The binder covers a largely nonpolar surface of its target, a DUF4286 family protein from an unclassified Novosphingobium. The patch runs from a helix, across loops, to the neighboring strands, with a few charged side chains among the hydrophobic ones. All structures and outcomes described here are computed predictions, and none has been measured.

Target sequence: MGKFLMVVTSSAREGRDADFNAWYDGTHLNEICALPGVTAGRRFDAIPVTPHPQPAPYLAIYEIEAEDPASVLAEMMRRSEAGEMSMSDAVDAENAKIWMYRQH

Starting nanobody sequence: QLQLVESGGGLVQAGGSLRLSCTASGFGFTMGWFRQGPGKEREFVASILGRGFFLYYADSVKGRFTISRDNAKNTLYLQMNSLKSEDTAVYYCAATKRVTEFTLETVDYWGKGTRVTVSS

Computed backbone of the complex, before any changes:
Amino acid sequence: MGKFLMVVTSSAREGRDADFNAWYDGTHLNEICALPGVTAGRRFDAIPVTPHPQPAPYLAIYEIEAEDPASVLAEMMRRSEAGEMSMSDAVDAENAKIWMYRQH
Amino acid sequence: QLQLVESGGGLVQAGGSLRLSCTASGFGFTMGWFRQGPGKEREFVASILGRGFFLYYADSVKGRFTISRDNAKNTLYLQMNSLKSEDTAVYYCAATKRVTEFTLETVDYWGKGTRVTVSS
């Protein structure tokens, strides 16, 4: 078992922030936290207190305990393909980014 | 197991547009497009992860090319606008069978390619 962070930065399509946040907070966050291996999830907003702008206005951080963190992503994708996860057309997919980090 | 068939290539004048299609027998974890210009190595163009929540583009095509997928038709698209002579290449549909980086070394399935020629 290892400990990891899954880090997602994202933005809404123009004019769609309210729909994006309602979907994320009301449904999506819980769906990701229900994935086997995800132990916590929390959302954050970018704030302008450092010299360089953040890559996107919204950040989600998920704590993961798993043997292989790629299995968490694979299960997320399987659920999405099977229609077992909600989708939103408010997401700006070009600006969405995802990373995985192992605890040092 | 996954079969990829490209179409939509052809001859087009600079500034023009083409839409490439890739019909798949299913979907991999990451799907996308590479291209190989005359005398050059095959290079990344664009990719899409999952059902389209994450899209990635090479810097040379950002703002001009759009990748998308139609899940009902098992089809991946590349809309190419504002074409330049340097976009002349054979374009290959590509997919991975596991969650991984999307590189020449990690692609598991390749299409046969479709030729795009941009004339000046």

Residues are numbered sequentially along each chain, without an antibody numbering scheme. At the start, the binder's Phe29 in CDR1, Leu49 and Arg51 in CDR2, and Val99 in CDR3 meet the helix, while framework Arg69 forms a salt bridge with target Glu81. The binder's stretch from Phe53 to Tyr57 lies mainly against the loops and strands.

Round 1 introduces F29Q, and the design ranks far lower than the start. Phe29 rests against the target's Met77, whereas the glutamine variant cannot be placed on the target with confidence. Aromatic rings pair well with methionine, and a polar amide is probably a poor substitute.

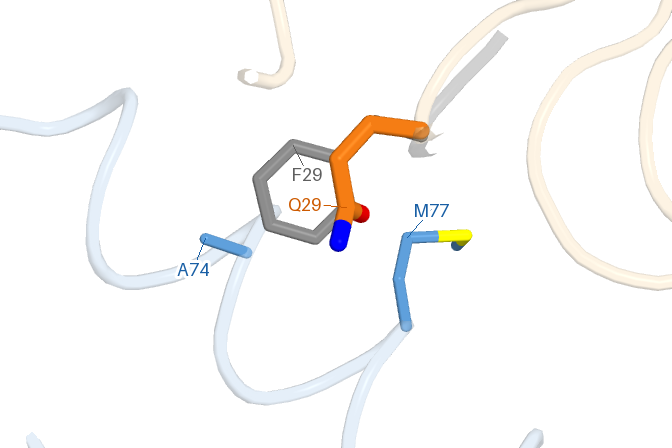
F29Q, with the old side chain in gray, the new one in orange, and target Ala74 and Met77 in blue. Throughout, dashed lines are the polar contacts of just the one model drawn; only those that persist from model to model count as bonds in the text.

In round 2, R51F is strongly disfavored by the calculation. Arg51 lies against target Ser80 and Glu81, and with phenylalanine no reliable binding arrangement emerges. This polar, acidic spot plausibly suits a positive hydrogen bond donor better than a nonpolar ring.

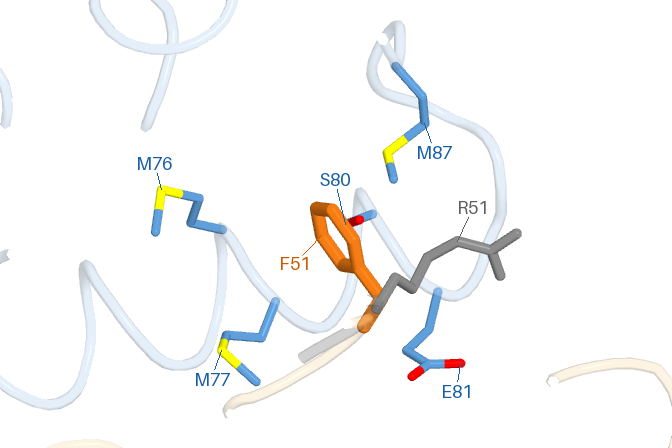
R51F laid onto the earlier design's pose, near target Met77, Ser80, Glu81 and Met87.

With L49F in round 3, the nanobody is predicted to bind more tightly. Leu49 touches only target Met77, while Phe49 keeps that contact and also reaches target Ile98. The larger side chain appears to bridge hydrophobic groups on the helix and a strand. This design becomes the running best.

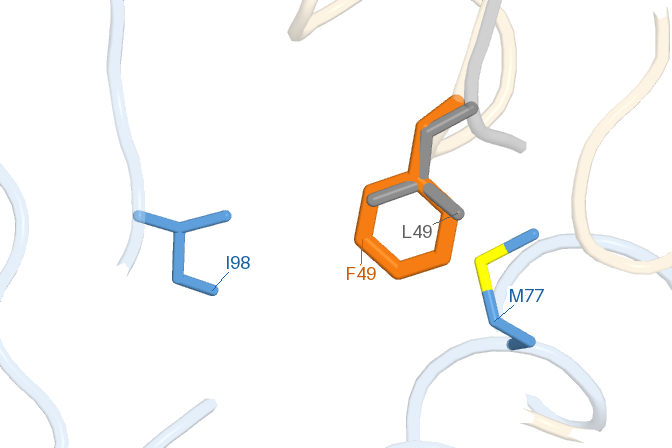
L49F with target Met77 and Ile98.

Round 4 combines K97D and E105D in CDR3, and the design ranks higher. Neither position holds a lasting contact with the target before or after, so contacts do not explain the gain. The pair makes the loop more negative, but neither mutation can be credited alone. Both are carried forward.

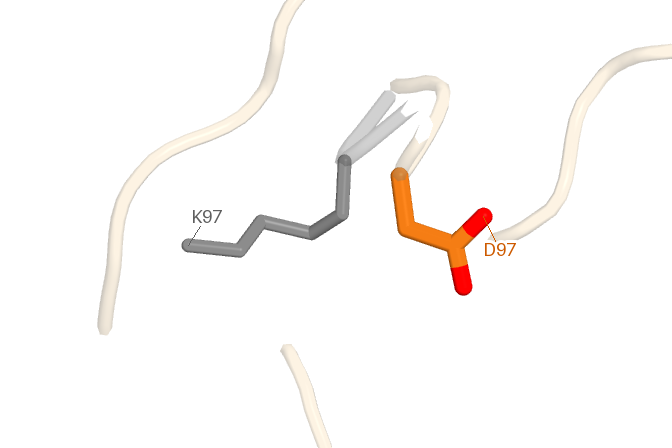
The binder's K97D, with no target residue near enough to draw.

Round 5 makes G50Y in CDR2, and the modelled interface improves. Gly50 only grazes target Met77, whereas Tyr50 settles against target Met76, Met77, Ser80 and Met87. The ring likely fills a methionine-lined space that glycine leaves empty, where flexible side chains can mold around it. Tyr50 joins the running best.

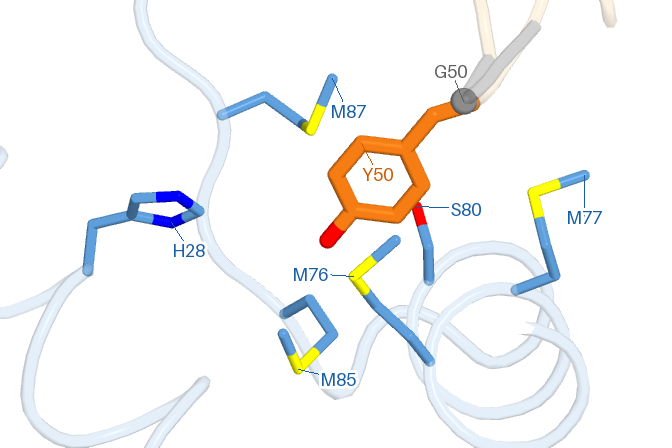
G50Y among target His28, Met76, Met77, Ser80, Met85 and Met87.

G52T, in round 6, ranks far worse than the running best. Both glycine and threonine merely brush target Ala93. Elsewhere, binder Phe49 gains target Leu73, and binder Phe53 loses target Ala96. These shifts explain little, though the CDR2 turn may need a backbone shape that glycine adopts more easily than branched threonine.

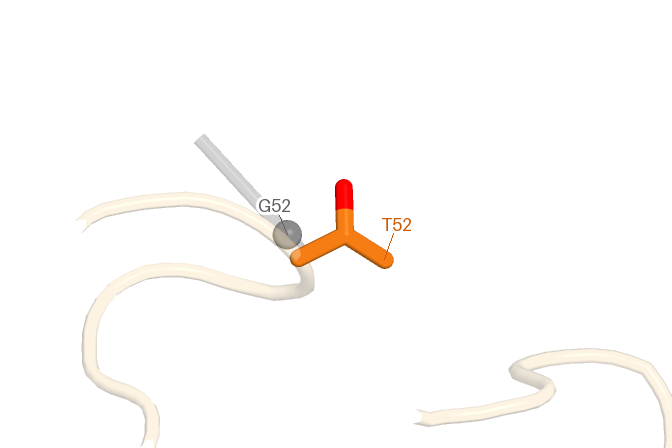
G52T, with no target residue close enough to show.

In round 7, F102L in CDR3 is predicted to bind much more weakly. Neither side chain touches the target consistently, although binder Tyr56 loses its contact with target Lys97. Phe102 may support the binding loops from within the nanobody, a role that target contacts alone cannot establish.

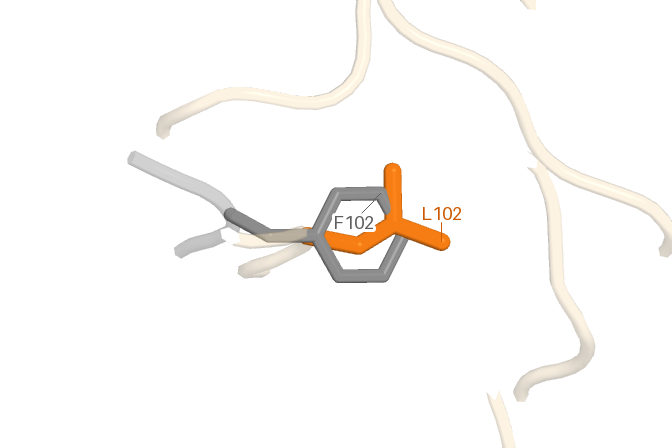
F102L, with no target residue within drawing range.

Round 8 tests Y56V, which ranks far lower. Tyr56 lies along target Lys97, while valine makes no persistent contact. An aromatic face can cover the long hydrocarbon stem of lysine and interact with its charge, and valine is probably too short to take its place.

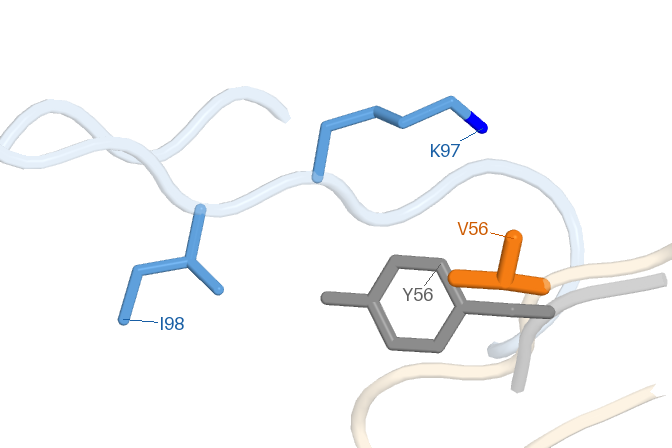
Y56V beside target Lys97 and Ile98.

Round 9 pairs R51Q with F54I, and the modelled interface deteriorates sharply. Gln51 keeps arginine's hydrogen bond to the backbone of target Ser80, adds one to the serine itself, and still touches target Glu81, though without a positive charge. Ile54 retains target Ala96 and Ile98 but gives up Val8 and Lys97, and binder Phe53 loses target Ala96. Either mutation, or both, could be responsible.

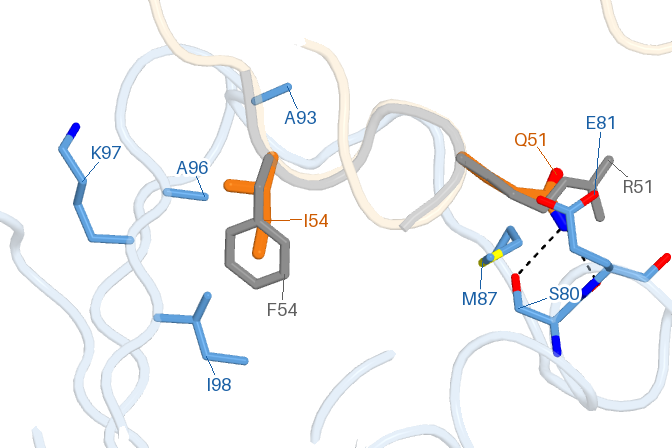
R51Q and F54I with target Ser80, Glu81, Ala96, Lys97 and Ile98.

F49I and F53L come together in round 10, and the calculation strongly disfavors them. Ile49 loses the hold that phenylalanine has on target Met77 and Ile98. Leu53 keeps target Met87 and Val91 but misses Trp23 and Ala96. Binder Phe29 also shifts from target Ala74 and Met77 to Leu73, and new contacts from binder Arg51 do not compensate. The smaller side chains seem to underfill the site, although their effects cannot be separated.

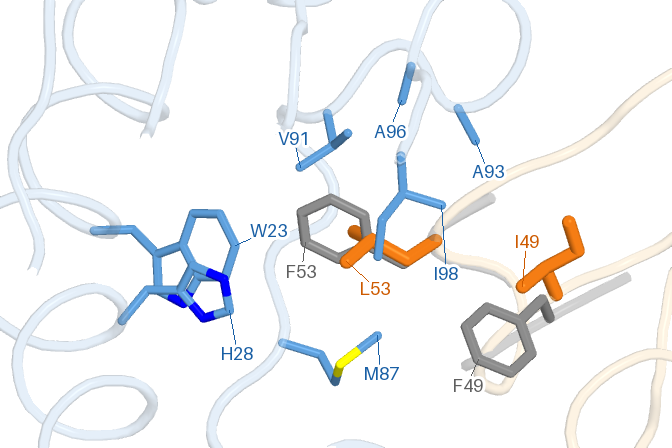
F49I and F53L near target Trp23, Met87, Val91, Ala96 and Ile98.

Round 11 brings R51N, and the design ranks far worse. Asparagine hydrogen bonds to target Ser80 but lacks arginine's bond to that residue's backbone and its packing against target Ser80 and Glu81. Binder Phe53 also loses target Trp23 and Ala96, while binder Tyr50 and Leu55 gain hydrogen bonds. Arginine's reach and charge appear to be worth more than these added bonds.

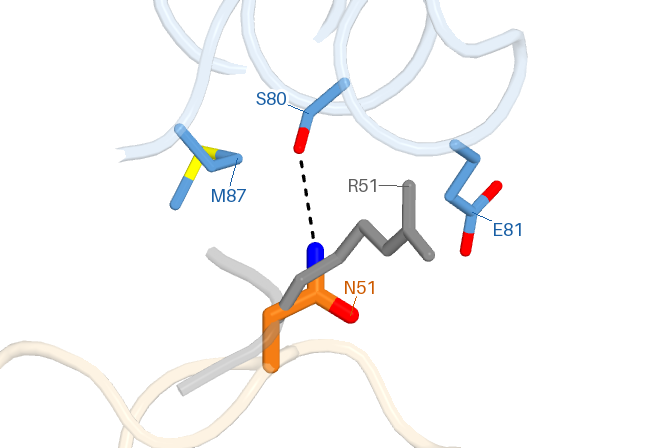
R51N with target Ser80, Glu81 and Met87.

In round 12, F54E is predicted to bind far more weakly. Phe54 sits against target Val8, Ala96, Lys97 and Ile98, and the glutamate variant finds no well-defined position on the target. Burying a carboxylate in this mostly nonpolar patch is probably costly, even with a lysine nearby.

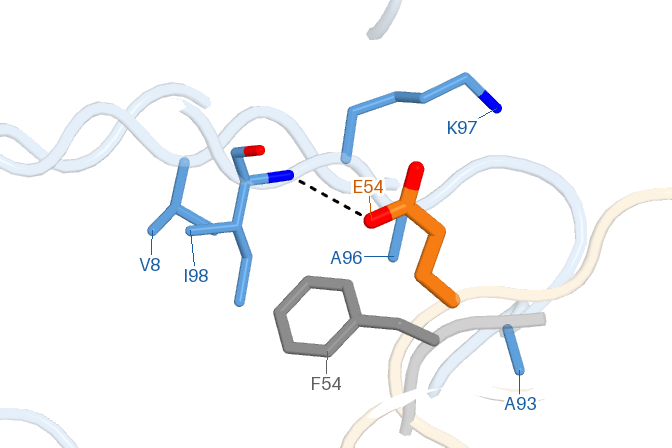
F54E with target Val8, Ala93, Ala96, Lys97 and Ile98.

Round 13 tries F54V, which ranks much lower. Valine holds target Ala96 and Ile98 but falls short of Val8 and Lys97, and binder Phe53 loses target Trp23 and Ala96. New polar contacts, including a salt bridge from binder Arg51 to target Glu81, do not rescue it. Hydrophobicity without size seems insufficient here.

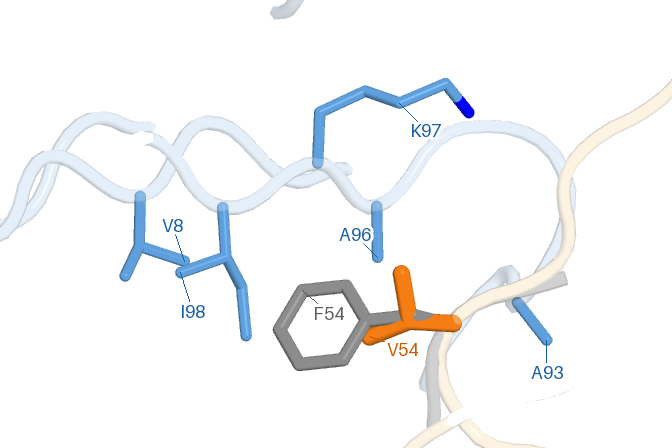
F54V facing target Val8, Ala93, Ala96, Lys97 and Ile98.

With G28T and F53I in round 14, the design ranks worse. Binder position 28 only skims target Met77 either way. Ile53 keeps target Met87 but loses Trp23, Val91 and Ala96. Among other shifts, the backbone hydrogen bond between binder Leu55 and target Ala93 disappears, as does the contact of binder Tyr57 with target Glu94. The lost ring is a plausible cause, but G28T may contribute.

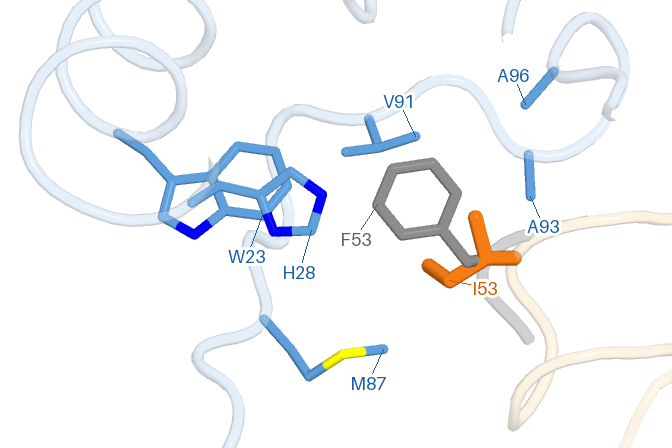
F53I near target Trp23, Met87, Val91 and Ala96.

Round 15 introduces V99D, and the modelled interface deteriorates greatly. Val99 nestles among target Ala70, Leu73 and Ala74, of which aspartate keeps only Leu73. These nonpolar side chains offer a charge nothing in exchange for the water it sheds, which likely outweighs the contacts that binder Arg51 gains.

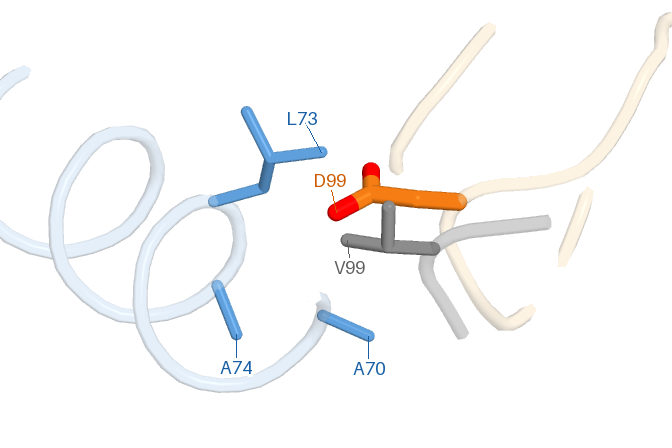
V99D against target Ala70, Leu73 and Ala74.

In round 16, F53Y ranks about the same as the running best. Tyr53 preserves packing with target Trp23, Met87 and Val91, loses Ala96, and hydrogen bonds to the backbone of target Ser88. Binder Phe27 and Arg51 also gain contacts. Keeping the ring seems to preserve the fit, but the additions bring no clear benefit, and Phe53 stays.

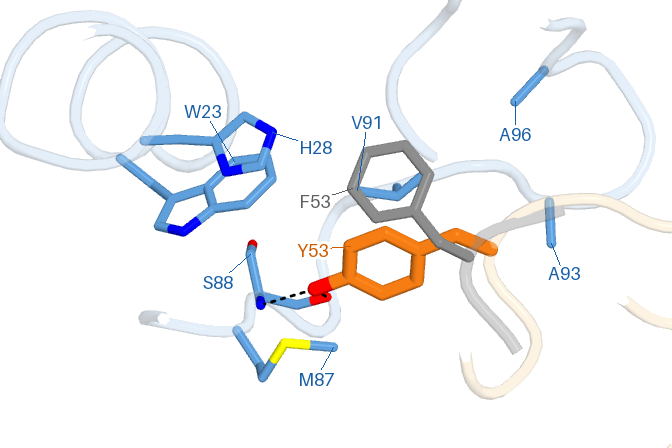
F53Y with target Trp23, Met87, Ser88, Val91 and Ala96.

F54M, in round 17, is heavily disfavored by the calculation. Methionine touches target Ala96 and Ile98 but misses Val8 and Lys97, as isoleucine and valine do. Binder Phe53 loses target Ala96, while binder Arg51 gains a salt bridge with target Glu81. Even a long, flexible hydrophobic chain apparently cannot replace the broad, flat ring.

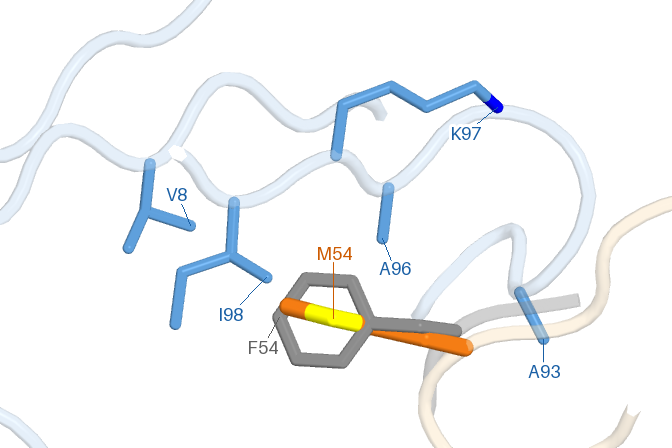
F54M beside target Val8, Ala93, Ala96, Lys97 and Ile98.

The best design overall is the one from round 5, carrying L49F, G50Y, K97D and E105D. It ranks far higher than the start, and its interface is predicted with confidence.

Final nanobody sequence: QLQLVESGGGLVQAGGSLRLSCTASGFGFTMGWFRQGPGKEREFVASIFYRGFFLYYADSVKGRFTISRDNAKNTLYLQMNSLKSEDTAVYYCAATDRVTEFTLDTVDYWGKGTRVTVSS

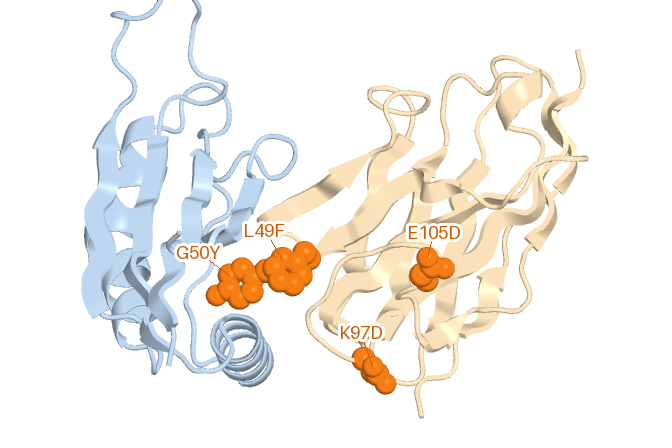
The final complex, with the target in pale blue, the binder in pale orange, and side chains that differ from the start as orange spheres.

Against this target, the predictions favor a binder rich in aromatic rings. The binder's Phe29, Phe49 and Tyr50 gather around target Met77, with Phe49 reaching target Ile98 and Tyr50 reaching target Met76 and Met87. Binder position 53 accepts phenylalanine or tyrosine against target Trp23, position 54 prefers phenylalanine to every alternative tried, and Tyr56 covers target Lys97. Binder Val99 suits the nonpolar end of the helix. At the polar end, arginine is favored at binder position 51, alongside the salt bridge from Arg69.

Away from the main contacts, the calculation favors keeping the binder's Gly52 and Phe102 and taking Asp97 and Asp105 as a pair. It disfavors trading interface rings for aliphatic or polar side chains, placing carboxylates on the hydrophobic patches, and giving up close packing for extra hydrogen bonds.